# Reading side-chain changes in a minibinder for a STAS domain

The starting design is a 75-residue helical minibinder that lays its second and third helices against a STAS domain-containing protein from Pirellulaceae.

Target sequence: MNEDAPQLVHHHIADEVLVLTPQVEQMRDTEICYSIRDGMTDYVKQVDHRRVVIDMQNVNFVSSIGILAFLNLRRAVPNTDERIIFCNLSDSLTGMFRICKLISENPNDPTPFGSVDTLESALSTA

Starting design: MTEEERKIARAERLKKKSVRKTKAWVAAGMKSPKLKAEALEAFKEFLYAASKVPLDKQSDFVEALTEGYAVLLRQ

Folding the sequences together gives this model.
């Protein structure tokens, strides 16, 4: 019934990369986390065959349910040749994502996501 | 047992292990790096197992995920 609720994920195309930008400061409750997951999944399916970057510039907290939502996203769109990349992760989130093995300090580790510092860096690796 | 039921059963077993390991670390005063590392590994296994459960059943694990995350990662 709230299908017209404010959109929680913005997207744009930059240099052939689909950039997804969550519009919340905190991915805390289940409804928010799943809404963001579903929005990102829809955009990835709409613009198939593109590299995907998730820009975390607005986000300062991600709950375990938010991490679960990102894992669900990764499984829902398995047809990408490359990892989905986070950028603009806070230091706190970088640490948490490493502990949960979403990303790794070592780029050779087989993690579901990668990470770079900035959107500009994420786009330049194309 | 179906593949769905097997995934749920595995997530239940790993939930119990994660809760047990977290409690052991807390009972030791939260000062043991070894016990914390074991609790974090068990929690990671639980989280990944829960992520493989059908979406409509993942709600059964939310409370335990939330509690473990708060204790181990100090949210």

Binder helix 2 covers a hydrophobic patch formed by target I67, L68, L71, I99 and C100, flanked by target R75 and K101. Helix 3 runs from target R37 and N72 toward the target loop at F61 to S63. All structures and binding effects here are computed, and none has been measured.

Each variant makes one change to the binder and is compared with the running best, initially the starting design.

## 1. Q58W

Binder Q58, in helix 3, touches target L68 and hydrogen-bonds to N72. How does Q58W affect affinity?

Predicted affinity decreases, and Q58 stays. The variant cannot be placed reliably on the target, perhaps because the bulky indole fits poorly where a slim amide sits.

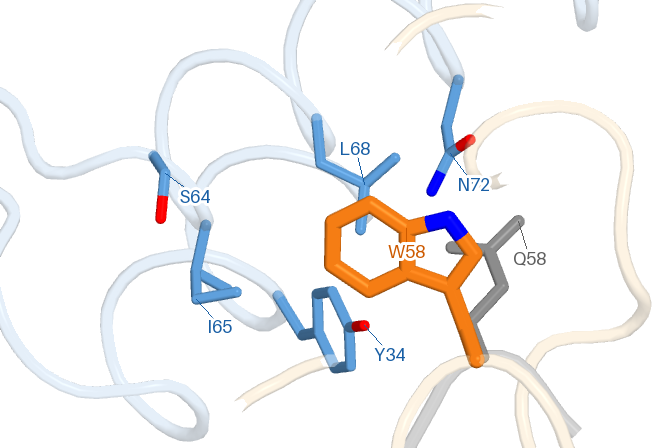
Q58W laid onto the earlier pose, with the old side chain gray, the new one orange, and target Y34, S64, I65, L68 and N72 blue. These views use one predicted model apiece and draw its polar contacts as dashes; some don't hold up in repeat predictions, and the text doesn't count them.

## 2. K52D

Binder K52, in helix 2, lies against target R75. Would K52D make a stronger or a weaker candidate?

Stronger, by prediction, and it becomes the running best. D52 keeps the contact and forms a salt bridge with R75. Removing a positive charge beside that arginine probably helps.

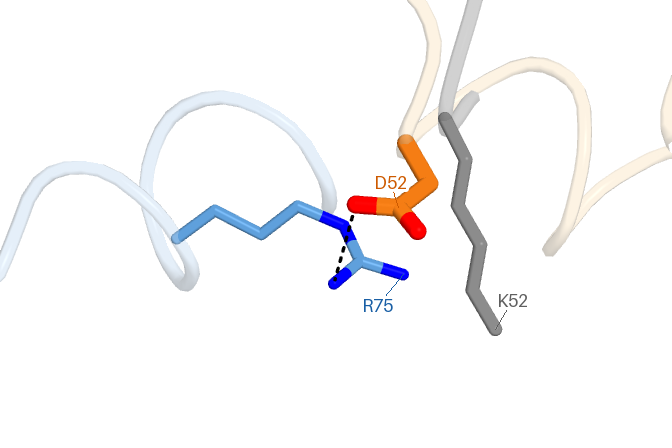
K52D beside target R75.

## 3. Y48L

Binder Y48, in helix 2, touches target L71 and P112 and hydrogen-bonds to the backbone of C100 and K101. Y48L: keep or toss?

Either; predicted binding is about the same, so Y48 stays. Leucine retains only the L71 contact. Binder D52 loses its hold on target R75, while the backbone of binder V53 gains a hydrogen bond to it. Hydrophobic contact with L71 may be enough here.

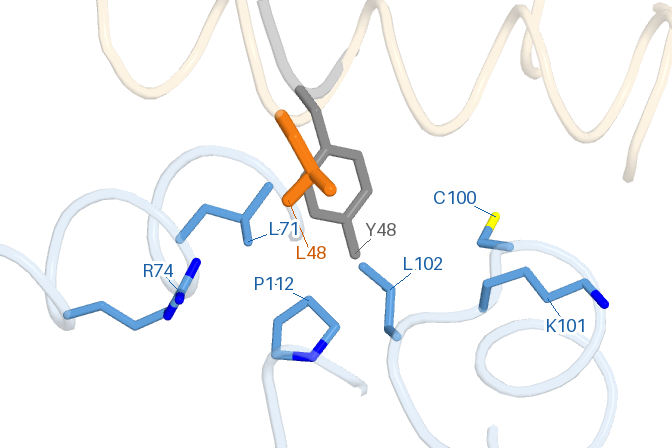
Y48L among target L71, R74, C100, K101, L102 and P112.

## 4. R74G

Binder R74, in the terminal loop, rests on target F61. What does R74G do to affinity?

No discernible effect is predicted, and the arginine stays. Glycine makes no lasting target contact, which suggests that this side chain contributes little.

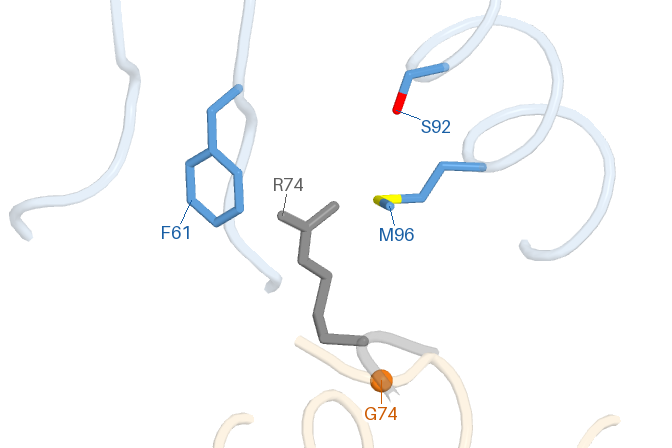
R74G near target F61, S92 and M96.

## 5. Q58Y

Binder Q58 meets target L68 and hydrogen-bonds to N72. Is Q58Y a stronger or a weaker candidate?

Far weaker, the prediction says, so it is dropped. No dependable binding arrangement emerges. Tyrosine can hydrogen-bond, but its rigid ring probably cannot reproduce the geometry of glutamine's amide.

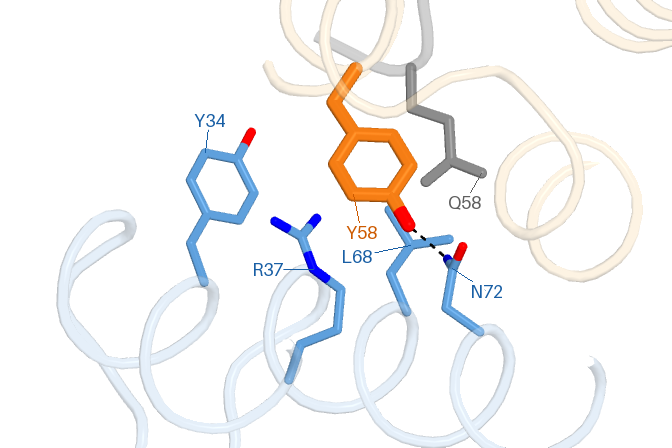
Q58Y with target Y34, R37, L68 and N72.

## 6. L47F

Binder L47, in helix 2, nestles among target I67, L71 and C100. L47F: keep or toss?

Toss; predicted binding worsens sharply, and the binder's placement becomes uncertain. Phenylalanine is also hydrophobic, so the likely trouble is a broad ring in a space that suits leucine.

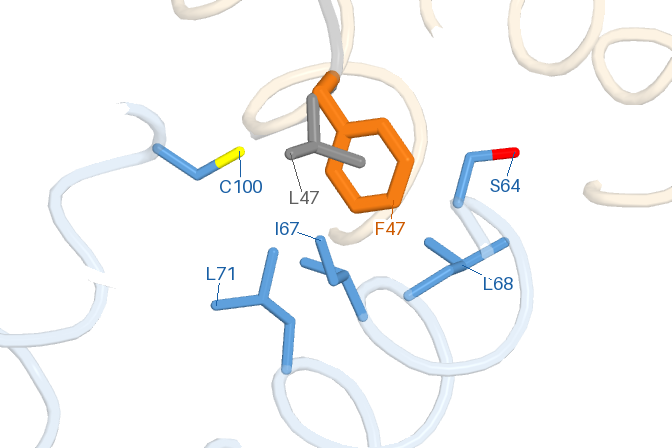
L47F laid onto the earlier pose, with target S64, I67, L68, L71 and C100.

## 7. S51Q

Binder S51, in helix 2, touches target L71 and hydrogen-bonds to R75 through both backbone and side chain. How does affinity respond to S51Q?

Computed affinity falls steeply, and S51 stays. The variant finds no convincing position on the target. The helix may lie too close here to admit a longer side chain.

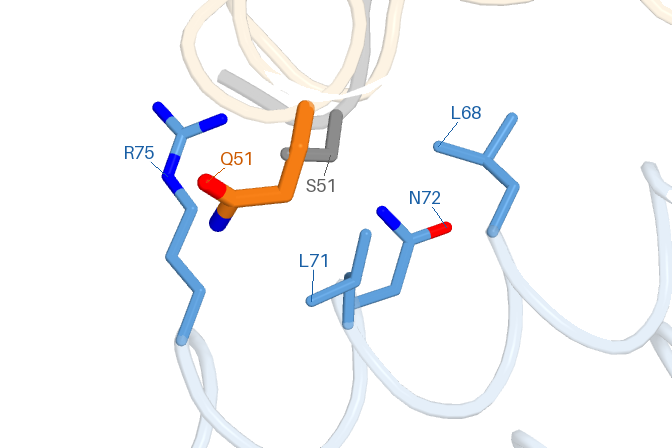
S51Q with target L68, L71, N72 and R75.

## 8. L65H

Binder L65, in helix 3, only grazes target S64 and L68. Would L65H bind more strongly or more weakly?

More weakly, as modelled, so L65 stays. Histidine hydrogen-bonds to target S64 and touches S64 and I65, but binder L47, Q58 and Y69 lose contact with target L71, L68 and I67, respectively. The local gain seems to cost packing elsewhere.

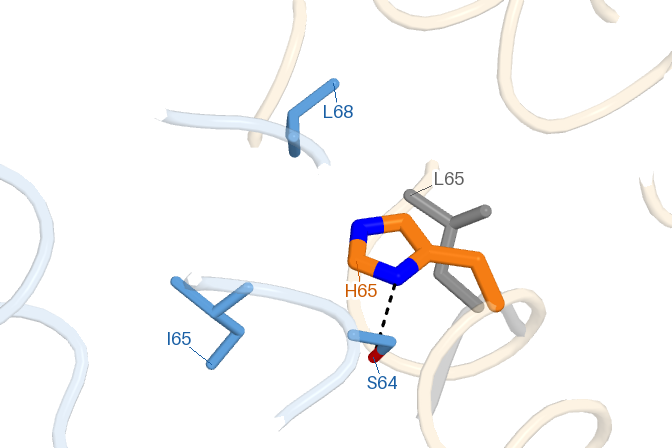
L65H beside target S64, I65 and L68.

## 9. L55K

Binder L55, in helix 3, leans on target N72. L55K: keep or toss?

Either; computed binding is essentially unaffected, and L55 stays. Lysine forms a salt bridge with target D38 but also lies against positively charged R37, and binder S51 loses its backbone hydrogen bond to target R75. These effects may cancel.

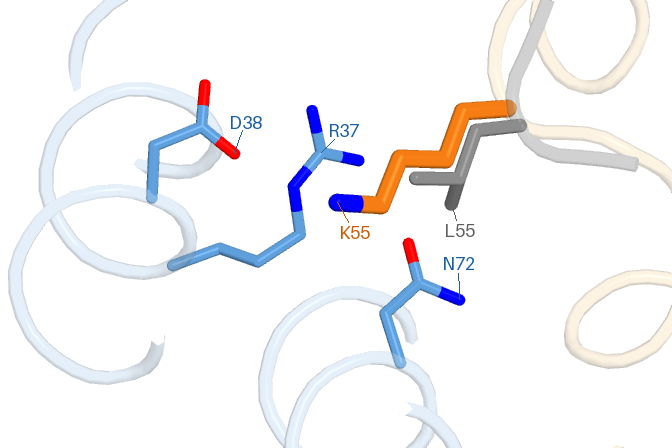
L55K with target R37, D38 and N72.

## 10. Q58L

Binder Q58 still touches target L68 and hydrogen-bonds to N72. What is the effect of Q58L on affinity?

Predicted affinity drops greatly, so Q58 stays, and the modelled complex is unreliable. Leucine is no bulky ring, so size alone is unlikely to explain the losses here. Like tryptophan and tyrosine, it lacks the amide that pairs with N72.

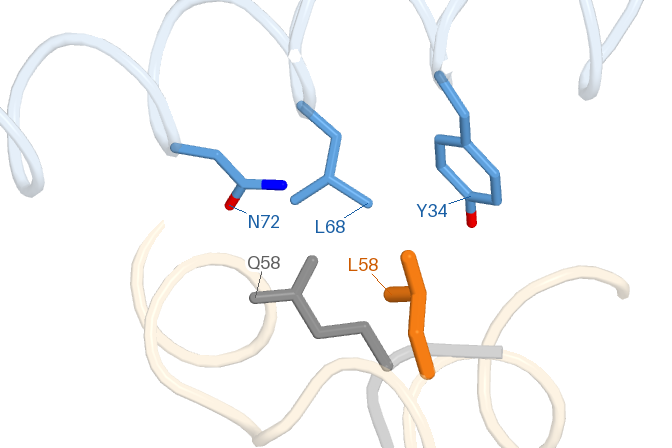
Q58L laid onto the earlier pose, with target Y34, L68 and N72.

## 11. K44R

Binder K44, in helix 2, lies along target K101. Does K44R give a stronger or a weaker candidate?

A far stronger one is predicted, and it becomes the running best, carrying K52D along. Arginine contacts target C100 and K101 and hydrogen-bonds to the backbone of I99. With charge unchanged, the gain plausibly comes from its longer reach and broad guanidinium group.

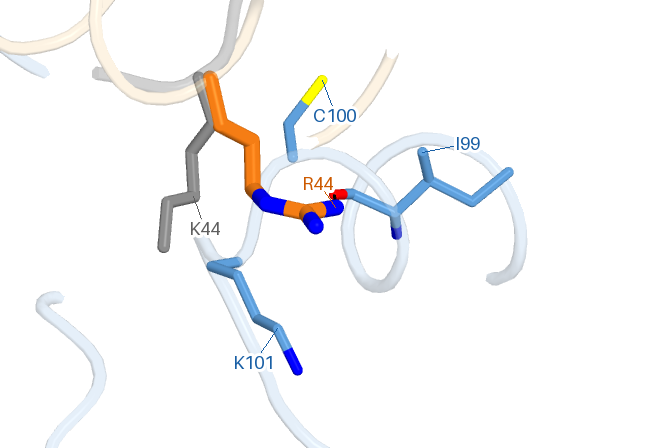
K44R beside target I99, C100 and K101.

## 12. D52Y

Binder D52 sits against target R75 in a salt bridge. D52Y: keep or toss?

Toss; modelled binding worsens. Tyrosine still touches R75, with a hydrogen bond replacing the salt bridge. Binder Y69 gains contact with target M96, and binder R74 leaves target F61. Losing the charge pair may contribute, though the contacts do not settle the cause.

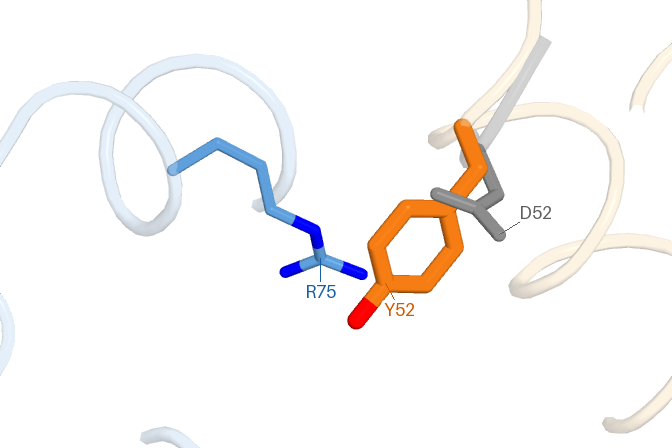
D52Y beside target R75.

## 13. Y69G

Binder Y69, in helix 3, covers target S63, S64 and I67 and hydrogen-bonds to the backbone of V62. How does Y69G affect affinity?

Predicted affinity increases greatly, and the change joins K52D and K44R in the running best. Glycine merely brushes target S64. However, binder L47 now reaches target L68, and binder L65 touches target I65 and makes a backbone hydrogen bond to S64. Binder L73 and R74 lose contact with target I99 and F61, respectively. Removing the ring may let the helices settle more snugly.

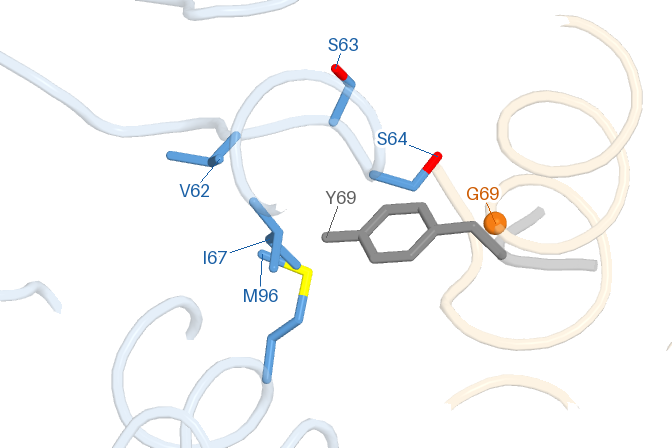
Y69G with target V62, S63, S64, I67 and M96.

## 14. Y48S

Binder Y48 touches target L71 and hydrogen-bonds to the backbone of C100 and K101. Would Y48S be a stronger or a weaker candidate?

Weaker, by prediction, so Y48 stays. Serine holds no consistent target contact, and binder Q75 loses its contacts with target V62, S63 and S64. Since leucine is tolerated in an earlier design, this position probably needs enough hydrophobic bulk to reach L71.

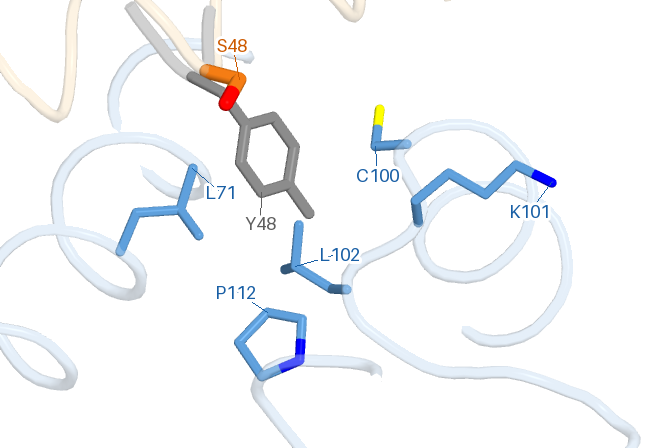
Y48S among target L71, C100, K101, L102 and P112.

## 15. D52W

Binder D52 still forms its salt bridge with target R75. D52W: keep or toss?

Either; expected binding is about level, and D52 stays. Tryptophan lies against R75 without a salt bridge, and binder Q58 regains contact with target L68. A negative charge thus seems dispensable, though the contacts leave unclear why tryptophan fares better than tyrosine, which is tried on a different running best.

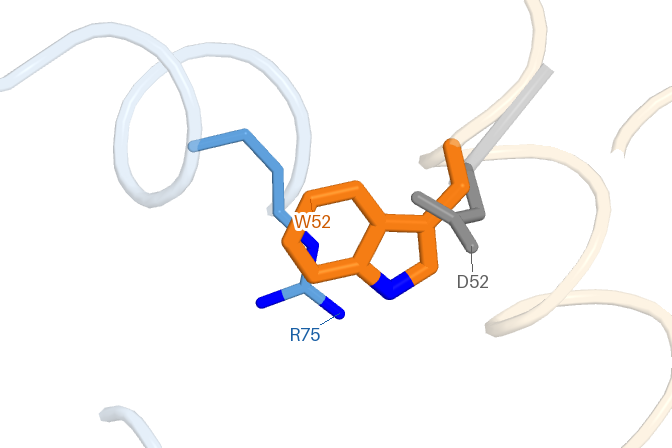
D52W beside target R75.

## 16. L55P

Binder L55 rests against target N72. What does L55P do to affinity?

No discernible effect is computed, and L55 stays. Proline only skims target R37 and N72, while binder Q58 picks up target L68. The position lies near the start of helix 3, where proline is often tolerated, and its side chain appears to matter little.

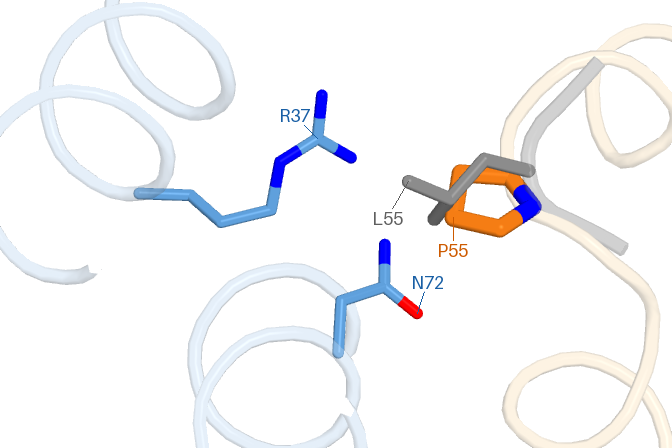
L55P near target R37 and N72.

## The overall best and what the target wants

The overall best combines K44R, K52D and Y69G. It is predicted to bind far better than the start, with a confidently modelled interface.

Final design: MTEEERKIARAERLKKKSVRKTKAWVAAGMKSPKLKAEALEAFREFLYAASDVPLDKQSDFVEALTEGGAVLLRQ

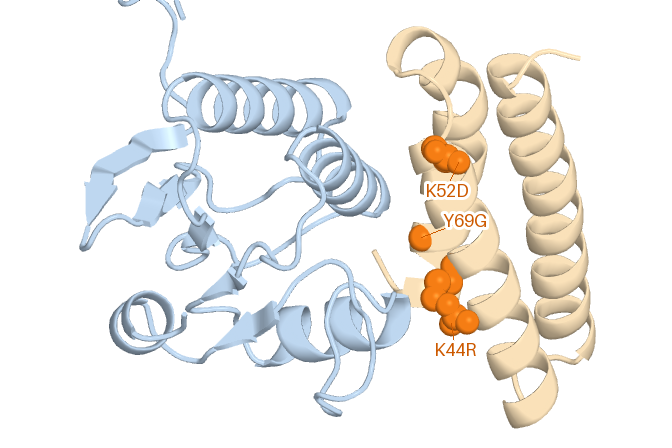
The whole final complex, with the target pale blue, the binder pale orange, and side chains that differ from the start as orange spheres.

On binder helix 2, the predictions favor leucine at 47 against target I67, L68 and L71, tyrosine or leucine at 48 reaching target L71, and a small serine at 51. Beside that core, they favor arginine at 44 next to target C100 and K101, and aspartate at 52 facing target R75, with tryptophan about as good.

On helix 3, they favor glutamine at 58 to hydrogen-bond with target N72, leucine at 65 beside target I65, and glycine at 69 near target S64. Binder positions 55 and 74 tolerate the changes tried.

The predictions argue against phenylalanine at binder position 47, serine at 48, glutamine at 51, lysine or tyrosine at 52, aromatic residues or leucine at 58, histidine at 65 and tyrosine at 69. This surface appears to reward a close fit of both helices, even when that means giving up a well-connected side chain.